Student: The target is the polyisoprenoid-binding protein YceI from Mucilaginibacter: MKRLFFALILLLPAISMAQTKYNVTSSSVTYVVKNLGINTGGGFGGLQTASIVFDKQHLDASSIQATVDVKKLDSGIDSRDEHMKGADFFDVEHYPTITIKSVSFKQKGGNKFVGVFDLTLKATTKRIEIPFTLTDTGSNAVFQGSFKINRMDYGVGGSTLTLSNDVTIAVNIQAAK

The starting minibinder is: MSPRERIRAAYAVILRMLEEEMREHPGRLSPAEVERKLRRIENARSDEEKAYHLQDFEEYIKKR

This is the structural model for those sequences.
């Protein structure tokens, strides 16, 4: 007599314990500043480098570091771009990159977060808060953040009656897991 | 205040700064460069471009 055993094999899904590493697929870093009440602005052609390890379940193990290439500055006015890369503004010959490095993160509800970052611009590093959202669509994600700086805090140009000190920065990052 | 009113007011202030600088430090500013920067302001094709050229001129006058 042949004994037939049907074993029910429970396939448990493998639980991934790996931290979520994001590979940037496209990015945008732009700025807006007022000149005599007129919004003017430009961009840096996106991120030069990025290291993004982010897990909303493990914020204490998450980190974000990114740079922009200041030589890629494009304001739409060639003489302005040359001026902004010069010694009085970004001084690209001595400071070719702008860098952020994360310190900590807080979740603010849903997909909203605030990151504490060290922003290095020229010879000055200052700790800032960047509110951002993470929209996760499974294999892809979008990080979107916006913040203000005072350019005088970093020695980016002098005080003028024309150009405002306050600069609004927007960062948009599309990434794959 | 409108952008054009702001531009006109700023231009007047900057021209007074130029006059004072030329009086107090004769020869510091190049006459050719002053004329070139004034021409860029006058020939600007938008309010944004004119505001930029005013900023550039202000910085030039103030730079040591």
């Amino acid at each position: 007599m042949k004994r037939l055993f049907f074993a029910l094999i429970l396939l448990l899904p493998a639980i991934s314990m790996a931290q979520t590493k994001y590979n940037v697929t496209s990015s945008s870093v732009t700025y807006v500043v007022k000149n005599l009440g007129i919004n003017t602005g430009g961009g840096f052609g996106g991120l030069q480098t990025a290291s993004i390890v982010f897990d909303k379940q493990h914020l204490d193990a998450s980190s974000i570091q990114a740079t922009v290439d200041v030589k890629k500055l494009d304001s739409g006015i060639d003489s302005r771009d040359e001026h902004m890369k010069g010694a009085d503004f970004f001084d690209v010959e001595h400071y070719p990159t702008i860098t952020i490095k994360s310190v900590s993160f807080k979740q603010k509800g849903g997909n909203k977060f605030v990151g504490v970052f060290d922003l290095t611009l020229k010879a000055t590093t200052k700790r800032i808060e960047i509110p951002f959202t993470l929209t996760d669509t499974g294999s892809n994600a979008v990080f979107q953040g916006s913040f203000k700086i005072n350019r005088m805090d970093y020695g980016v140009g002098g005080s003028t009656l024309t150009l405002s000190n306050d600069v609004t920065i927007a960062v948009n990052i599309q990434a794959a897991k | 205040m409108s952008p054009r009113e702001r531009i006109r007011a700023a231009y007047a202030v900057i021209l007074r700064m130029l006059e004072e600088e030329m009086r107090e430090h004769p020869g510091r500013l190049s006459p050719a460069e002053v004329e070139r920067k004034l021409r860029r302001i006058e020939n600007a094709r938008s309010d944004e471009e004119k505001a930029y050229h005013l900023q550039d001129f202000e910085e030039y006058i103030k730079k040591r």

Tutor: Every structure and binding effect discussed here is computed, not measured.

Student: Would p.Glu48Ser with p.Glu59Asp make a stronger or weaker binder?

Tutor: Much weaker, by prediction. In the starting design, our baseline, binder Glu48 on helix 3 hydrogen-bonds to target Thr40, while Glu59 bonds to target His83 and rests against Phe89. The mutant cannot be placed reliably on the target. Shorter side chains may miss those partners, but neither mutation can be blamed alone.

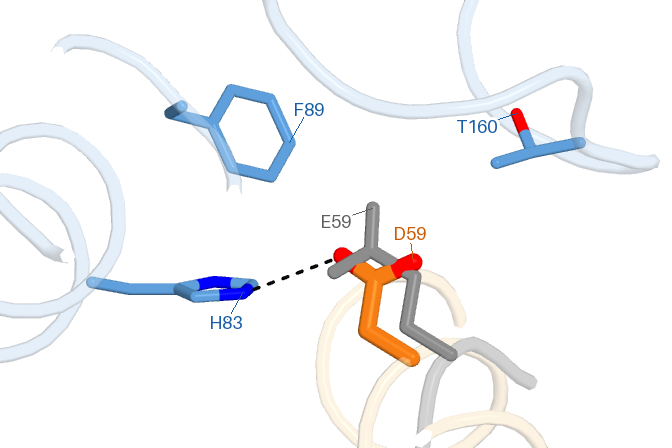
Close-up of p.Glu59Asp, with the old side chain gray, the new one orange, and target His83, Phe89 and Thr160 blue. Dashes in these pictures mark polar contacts in a single prediction; the discussion ignores those that don't recur across predictions.

Student: p.Arg6Ala with p.Gln55Lys: keep or toss?

Tutor: Toss; predicted binding worsens sharply. Binder Arg6 on helix 1 lies against target Leu36, and binder Gln55 on helix 3 hydrogen-bonds to target Asn35 and touches Leu163. The mutations remove a long side chain and replace a neutral amide with a charge. No dependable bound arrangement emerges to show which matters.

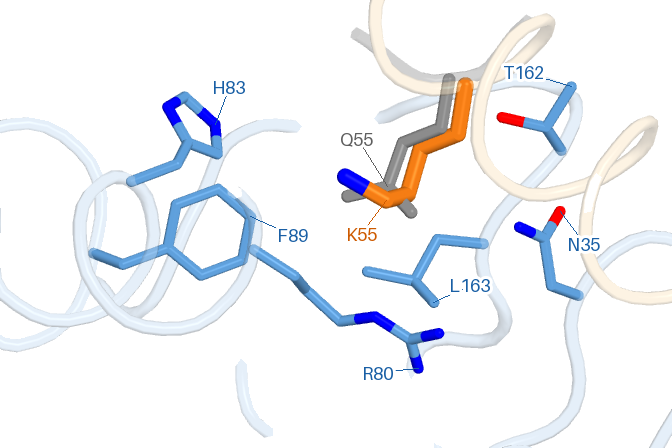
The p.Gln55Lys site with target Asn35, Arg80, His83 and Leu163.

Student: What does p.Glu58Tyr do to complex formation?

Tutor: It is predicted to disfavour it. Binder Glu58 hydrogen-bonds to a target loop, through the backbone of Leu161 and Thr162 and the Thr162 side chain. Tyrosine still touches target Thr160 and Leu161 but makes none of those bonds, and binder Lys62 loses its bond to the target's Ser159 backbone. New packing elsewhere, against target Leu36 and Leu161, apparently cannot compensate.

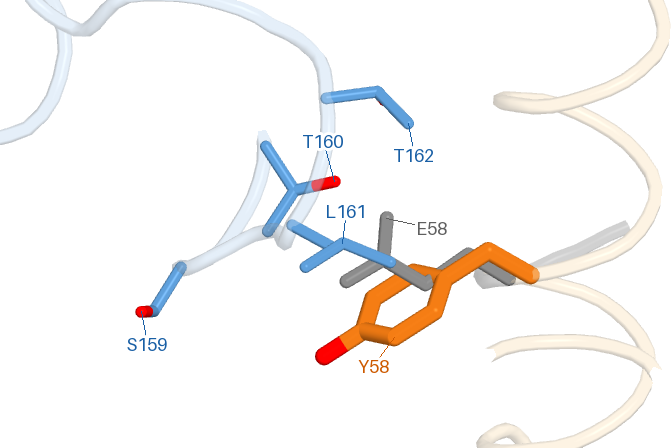
The p.Glu58Tyr site with target Ser159 through Thr162.

Student: Briefly, how does p.Asp47Glu change binding?

Tutor: It leaves predicted binding about as is. Either acid at this helix 3 position only grazes target Ile38, so extra length seems to offer nothing. Asp47 stays.

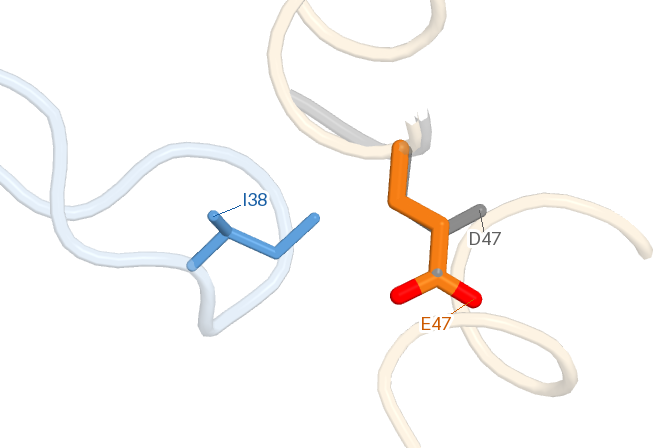
The p.Asp47Glu site with target Ile38.

Student: Is the binder stronger or weaker with p.Ile14Tyr?

Tutor: Weaker, in the prediction. Binder Ile14 on helix 1 just brushes target Leu161 and Thr162, whereas the larger tyrosine settles against Thr162. That added contact doesn't explain the decline.

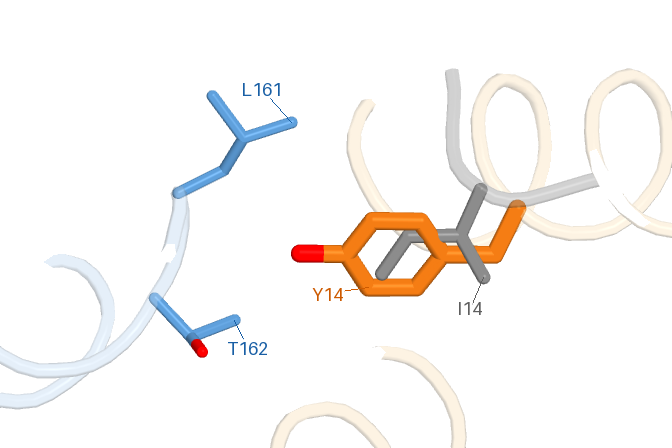
The p.Ile14Tyr site with target Leu161 and Thr162.

Student: Would you keep or toss p.Glu48Lys?

Tutor: Toss; modelled binding worsens. Lysine gives up the hydrogen bond and packing with target Thr40 and leans on Ile38 instead. Binder Tyr52 also loses hold of target Ser79, although binder Gln55 gains a hydrogen bond to target Arg80. Position 48 seems to suit a hydrogen-bond acceptor, which lysine's charged amine is not.

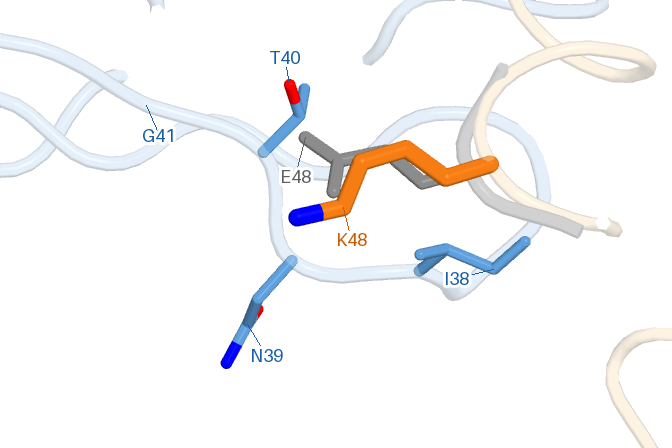
The p.Glu48Lys site with target Ile38 through Gly41.

Student: Predict the effect of p.Tyr52Phe on complex formation.

Tutor: It is predicted to be favoured, and this mutant becomes the baseline. Removing the hydroxyl costs a hydrogen bond to the target's Ser79 backbone, yet the ring still lies on the target helix at Ser79, Arg80 and His83. Binder Glu48 also gains contact with target Ile77. The ring appears to be what counts; the hydroxyl's bond may not repay the cost of shedding water.

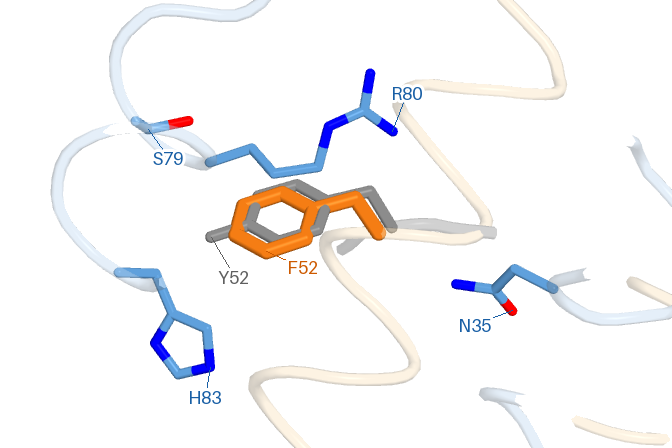
The p.Tyr52Phe site with target Ser79, Arg80 and His83.

Student: How does p.Gln55Ser with p.Glu59Asp change binding?

Tutor: It severely erodes predicted binding. Binder Ser55 still hydrogen-bonds to target Asn35 and adds Thr162, but loses Leu163. Binder Asp59 retains the bond to target His83 but leaves Phe89 and Thr160. Elsewhere, binder Glu48 loses target Ile77, and binder Glu58 its bond to the target's Thr162 backbone. The longer side chains probably matter for their packing, though their shares cannot be separated.

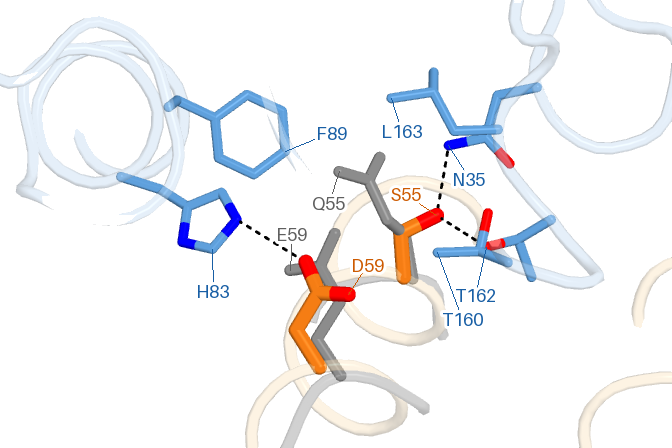
The p.Gln55Ser and p.Glu59Asp sites with target Asn35, His83, Phe89, Thr162 and Leu163.

Student: Would p.Phe52Leu give a stronger or weaker binder?

Tutor: Far weaker, as modelled. Leucine touches target Arg80 but no longer Ser79 or His83. Binder Glu48 stops packing against target Thr40, and both it and binder Glu49 lose target Ile77. Being hydrophobic seems insufficient here without a broad, flat ring.

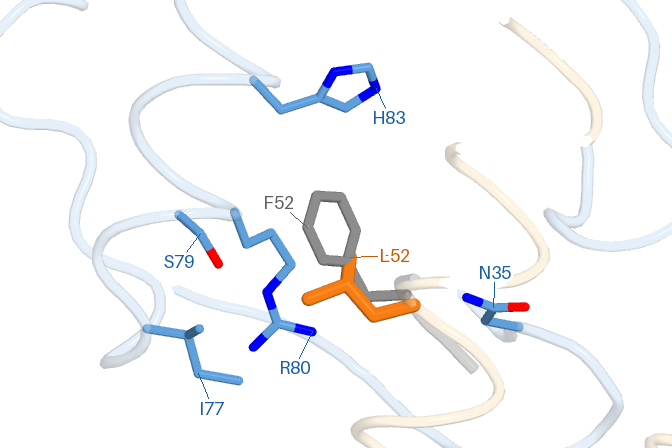
The p.Phe52Leu site with target Ile77, Ser79, Arg80 and His83.

Student: And p.Glu48Asp, keep or toss?

Tutor: Keep; predicted binding improves, so it joins Phe52 in the baseline. Going in, binder Glu48 has a hydrogen bond to target Thr40 and a salt bridge with Arg80. Aspartate preserves both while giving up packing against Thr40 and Ile77. Perhaps the shorter acid makes the same polar links with less flexibility to lose.

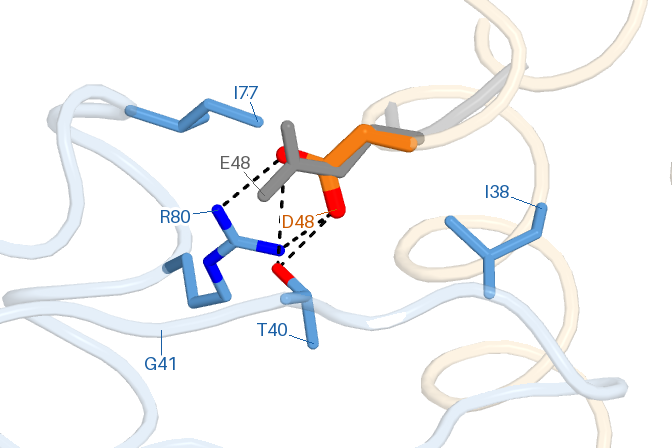
The p.Glu48Asp site with target Thr40, Ile77 and Arg80.

Student: What do you expect for complex formation from p.Pro3Ala with p.Asp56Val?

Tutor: It is predicted to be favoured, and both mutations enter the baseline. On helix 1, alanine touches target Ile38 as proline does. On helix 3, Asp56 hardly reaches target His83, whereas valine sits against it. Trading a charge for nonpolar contact is a plausible reason, but neither mutation is tested alone.

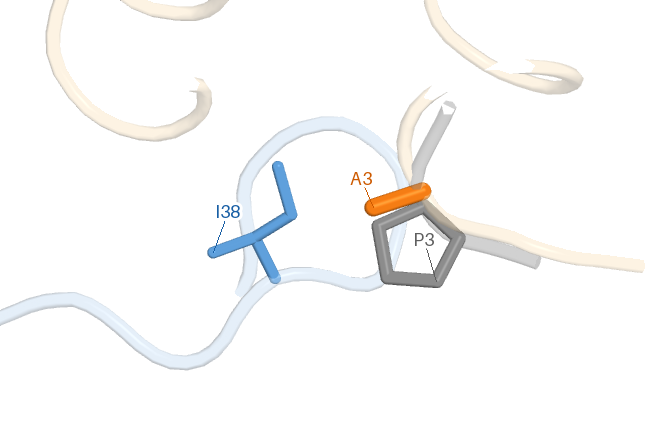
The p.Pro3Ala site with target Ile38.

Student: What does p.Phe52Asp do to binding?

Tutor: It greatly erodes computed binding. Like leucine, aspartate keeps contact with target Arg80 and loses Ser79 and His83. A negative charge near that arginine appears to be no substitute for the ring.

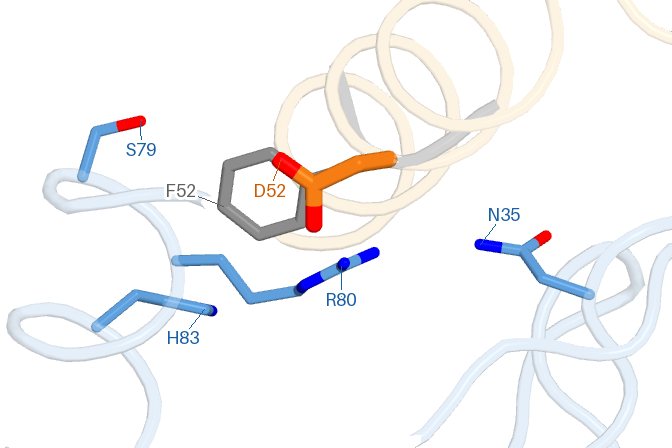
The p.Phe52Asp site with target Ser79, Arg80 and His83.

Student: Stronger or weaker with p.Ala9Leu?

Tutor: Neither; predicted binding is comparable to the baseline's. This helix 1 position makes no lasting target contact with either side chain, so the added bulk seems idle. Ala9 stays.

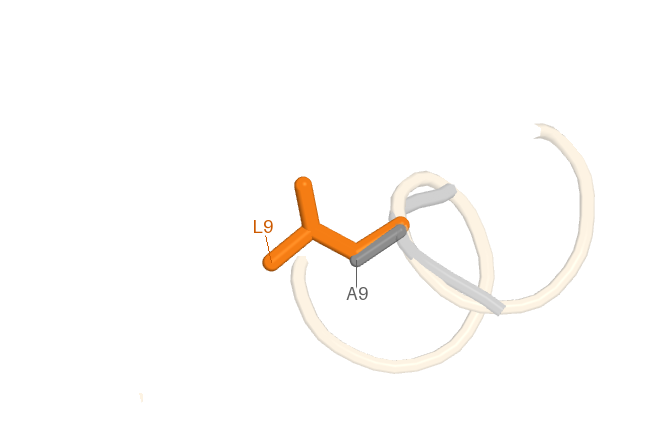
The p.Ala9Leu site, with no target residue near enough to draw.

Student: Binding-wise, keep or toss p.Ala12Arg?

Tutor: Either; expected binding is essentially unaffected. Also on helix 1, neither alanine nor the long, charged arginine engages the target consistently. The baseline retains Ala12.

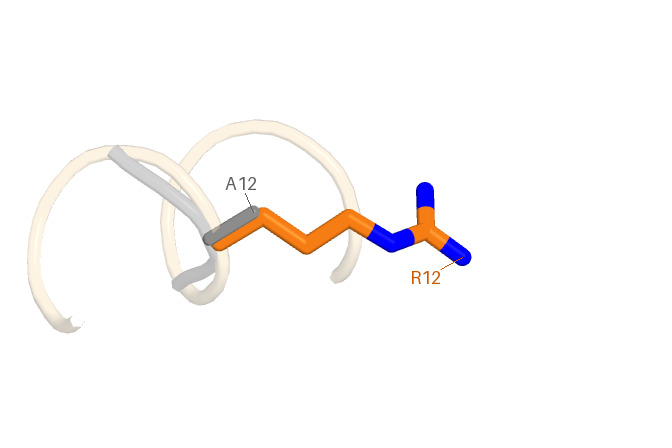
The p.Ala12Arg site, with no target residue near enough to draw.

Student: What is the prediction for complex formation with p.Lys62Arg?

Tutor: It is predicted to be about unchanged, and Lys62 stays. This helix 3 lysine hydrogen-bonds to the target's Ser159 backbone, while arginine only skims Ser159, Thr160 and Leu161. That bond looks dispensable, at least when the positive charge remains.

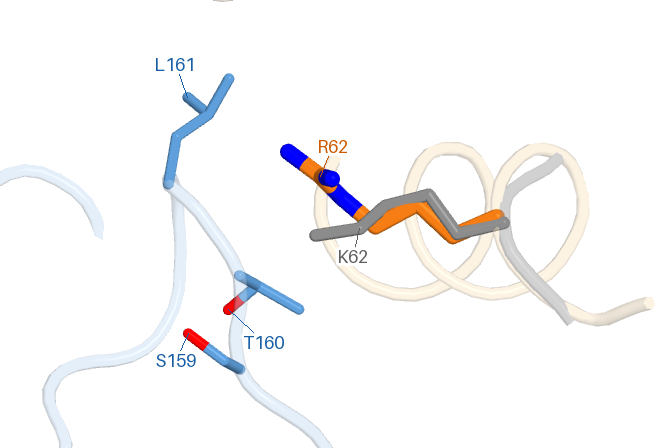
The p.Lys62Arg site with target Ser159, Thr160 and Leu161.

Student: Which design comes out best overall?

Tutor: The one carrying p.Pro3Ala, p.Glu48Asp, p.Tyr52Phe and p.Asp56Val, predicted to bind far better than the start: MSARERIRAAYAVILRMLEEEMREHPGRLSPAEVERKLRRIENARSDDEKAFHLQVFEEYIKKR

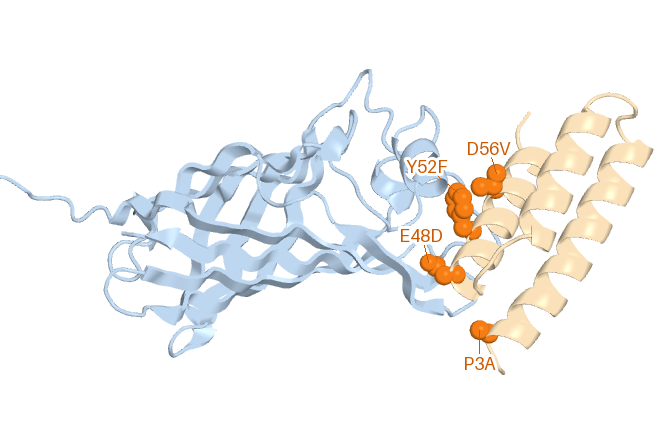
The whole final complex, with the target pale blue, the binder pale orange, and side chains that differ from the start as orange spheres.

Student: So what does this target want from a binder?

Tutor: The predictions favour an interface carried by helix 3. Binder position 52 wants an aromatic ring, best as phenylalanine among those tried, across target Ser79, Arg80 and His83. Position 48 wants a short acid linking target Thr40 and Arg80, and position 58 a glutamate bonding to the target's Leu161 and Thr162.

With less certainty, since the evidence comes from paired mutations, they favour binder Gln55 reaching target Asn35 and Leu163, binder Glu59 reaching target His83 and Phe89, and a small nonpolar residue at 56. Helix 1 adds packing against target Leu36 and Ile38 through binder positions 3, 6 and 10.

The changes tried at 9, 12, 47 and 62 matter little. The predictions argue against losing the ring at 52, putting lysine at 48 or tyrosine at 14 or 58, shortening 55 and 59 together, and pairing either Ser48 with Asp59 or Ala6 with Lys55.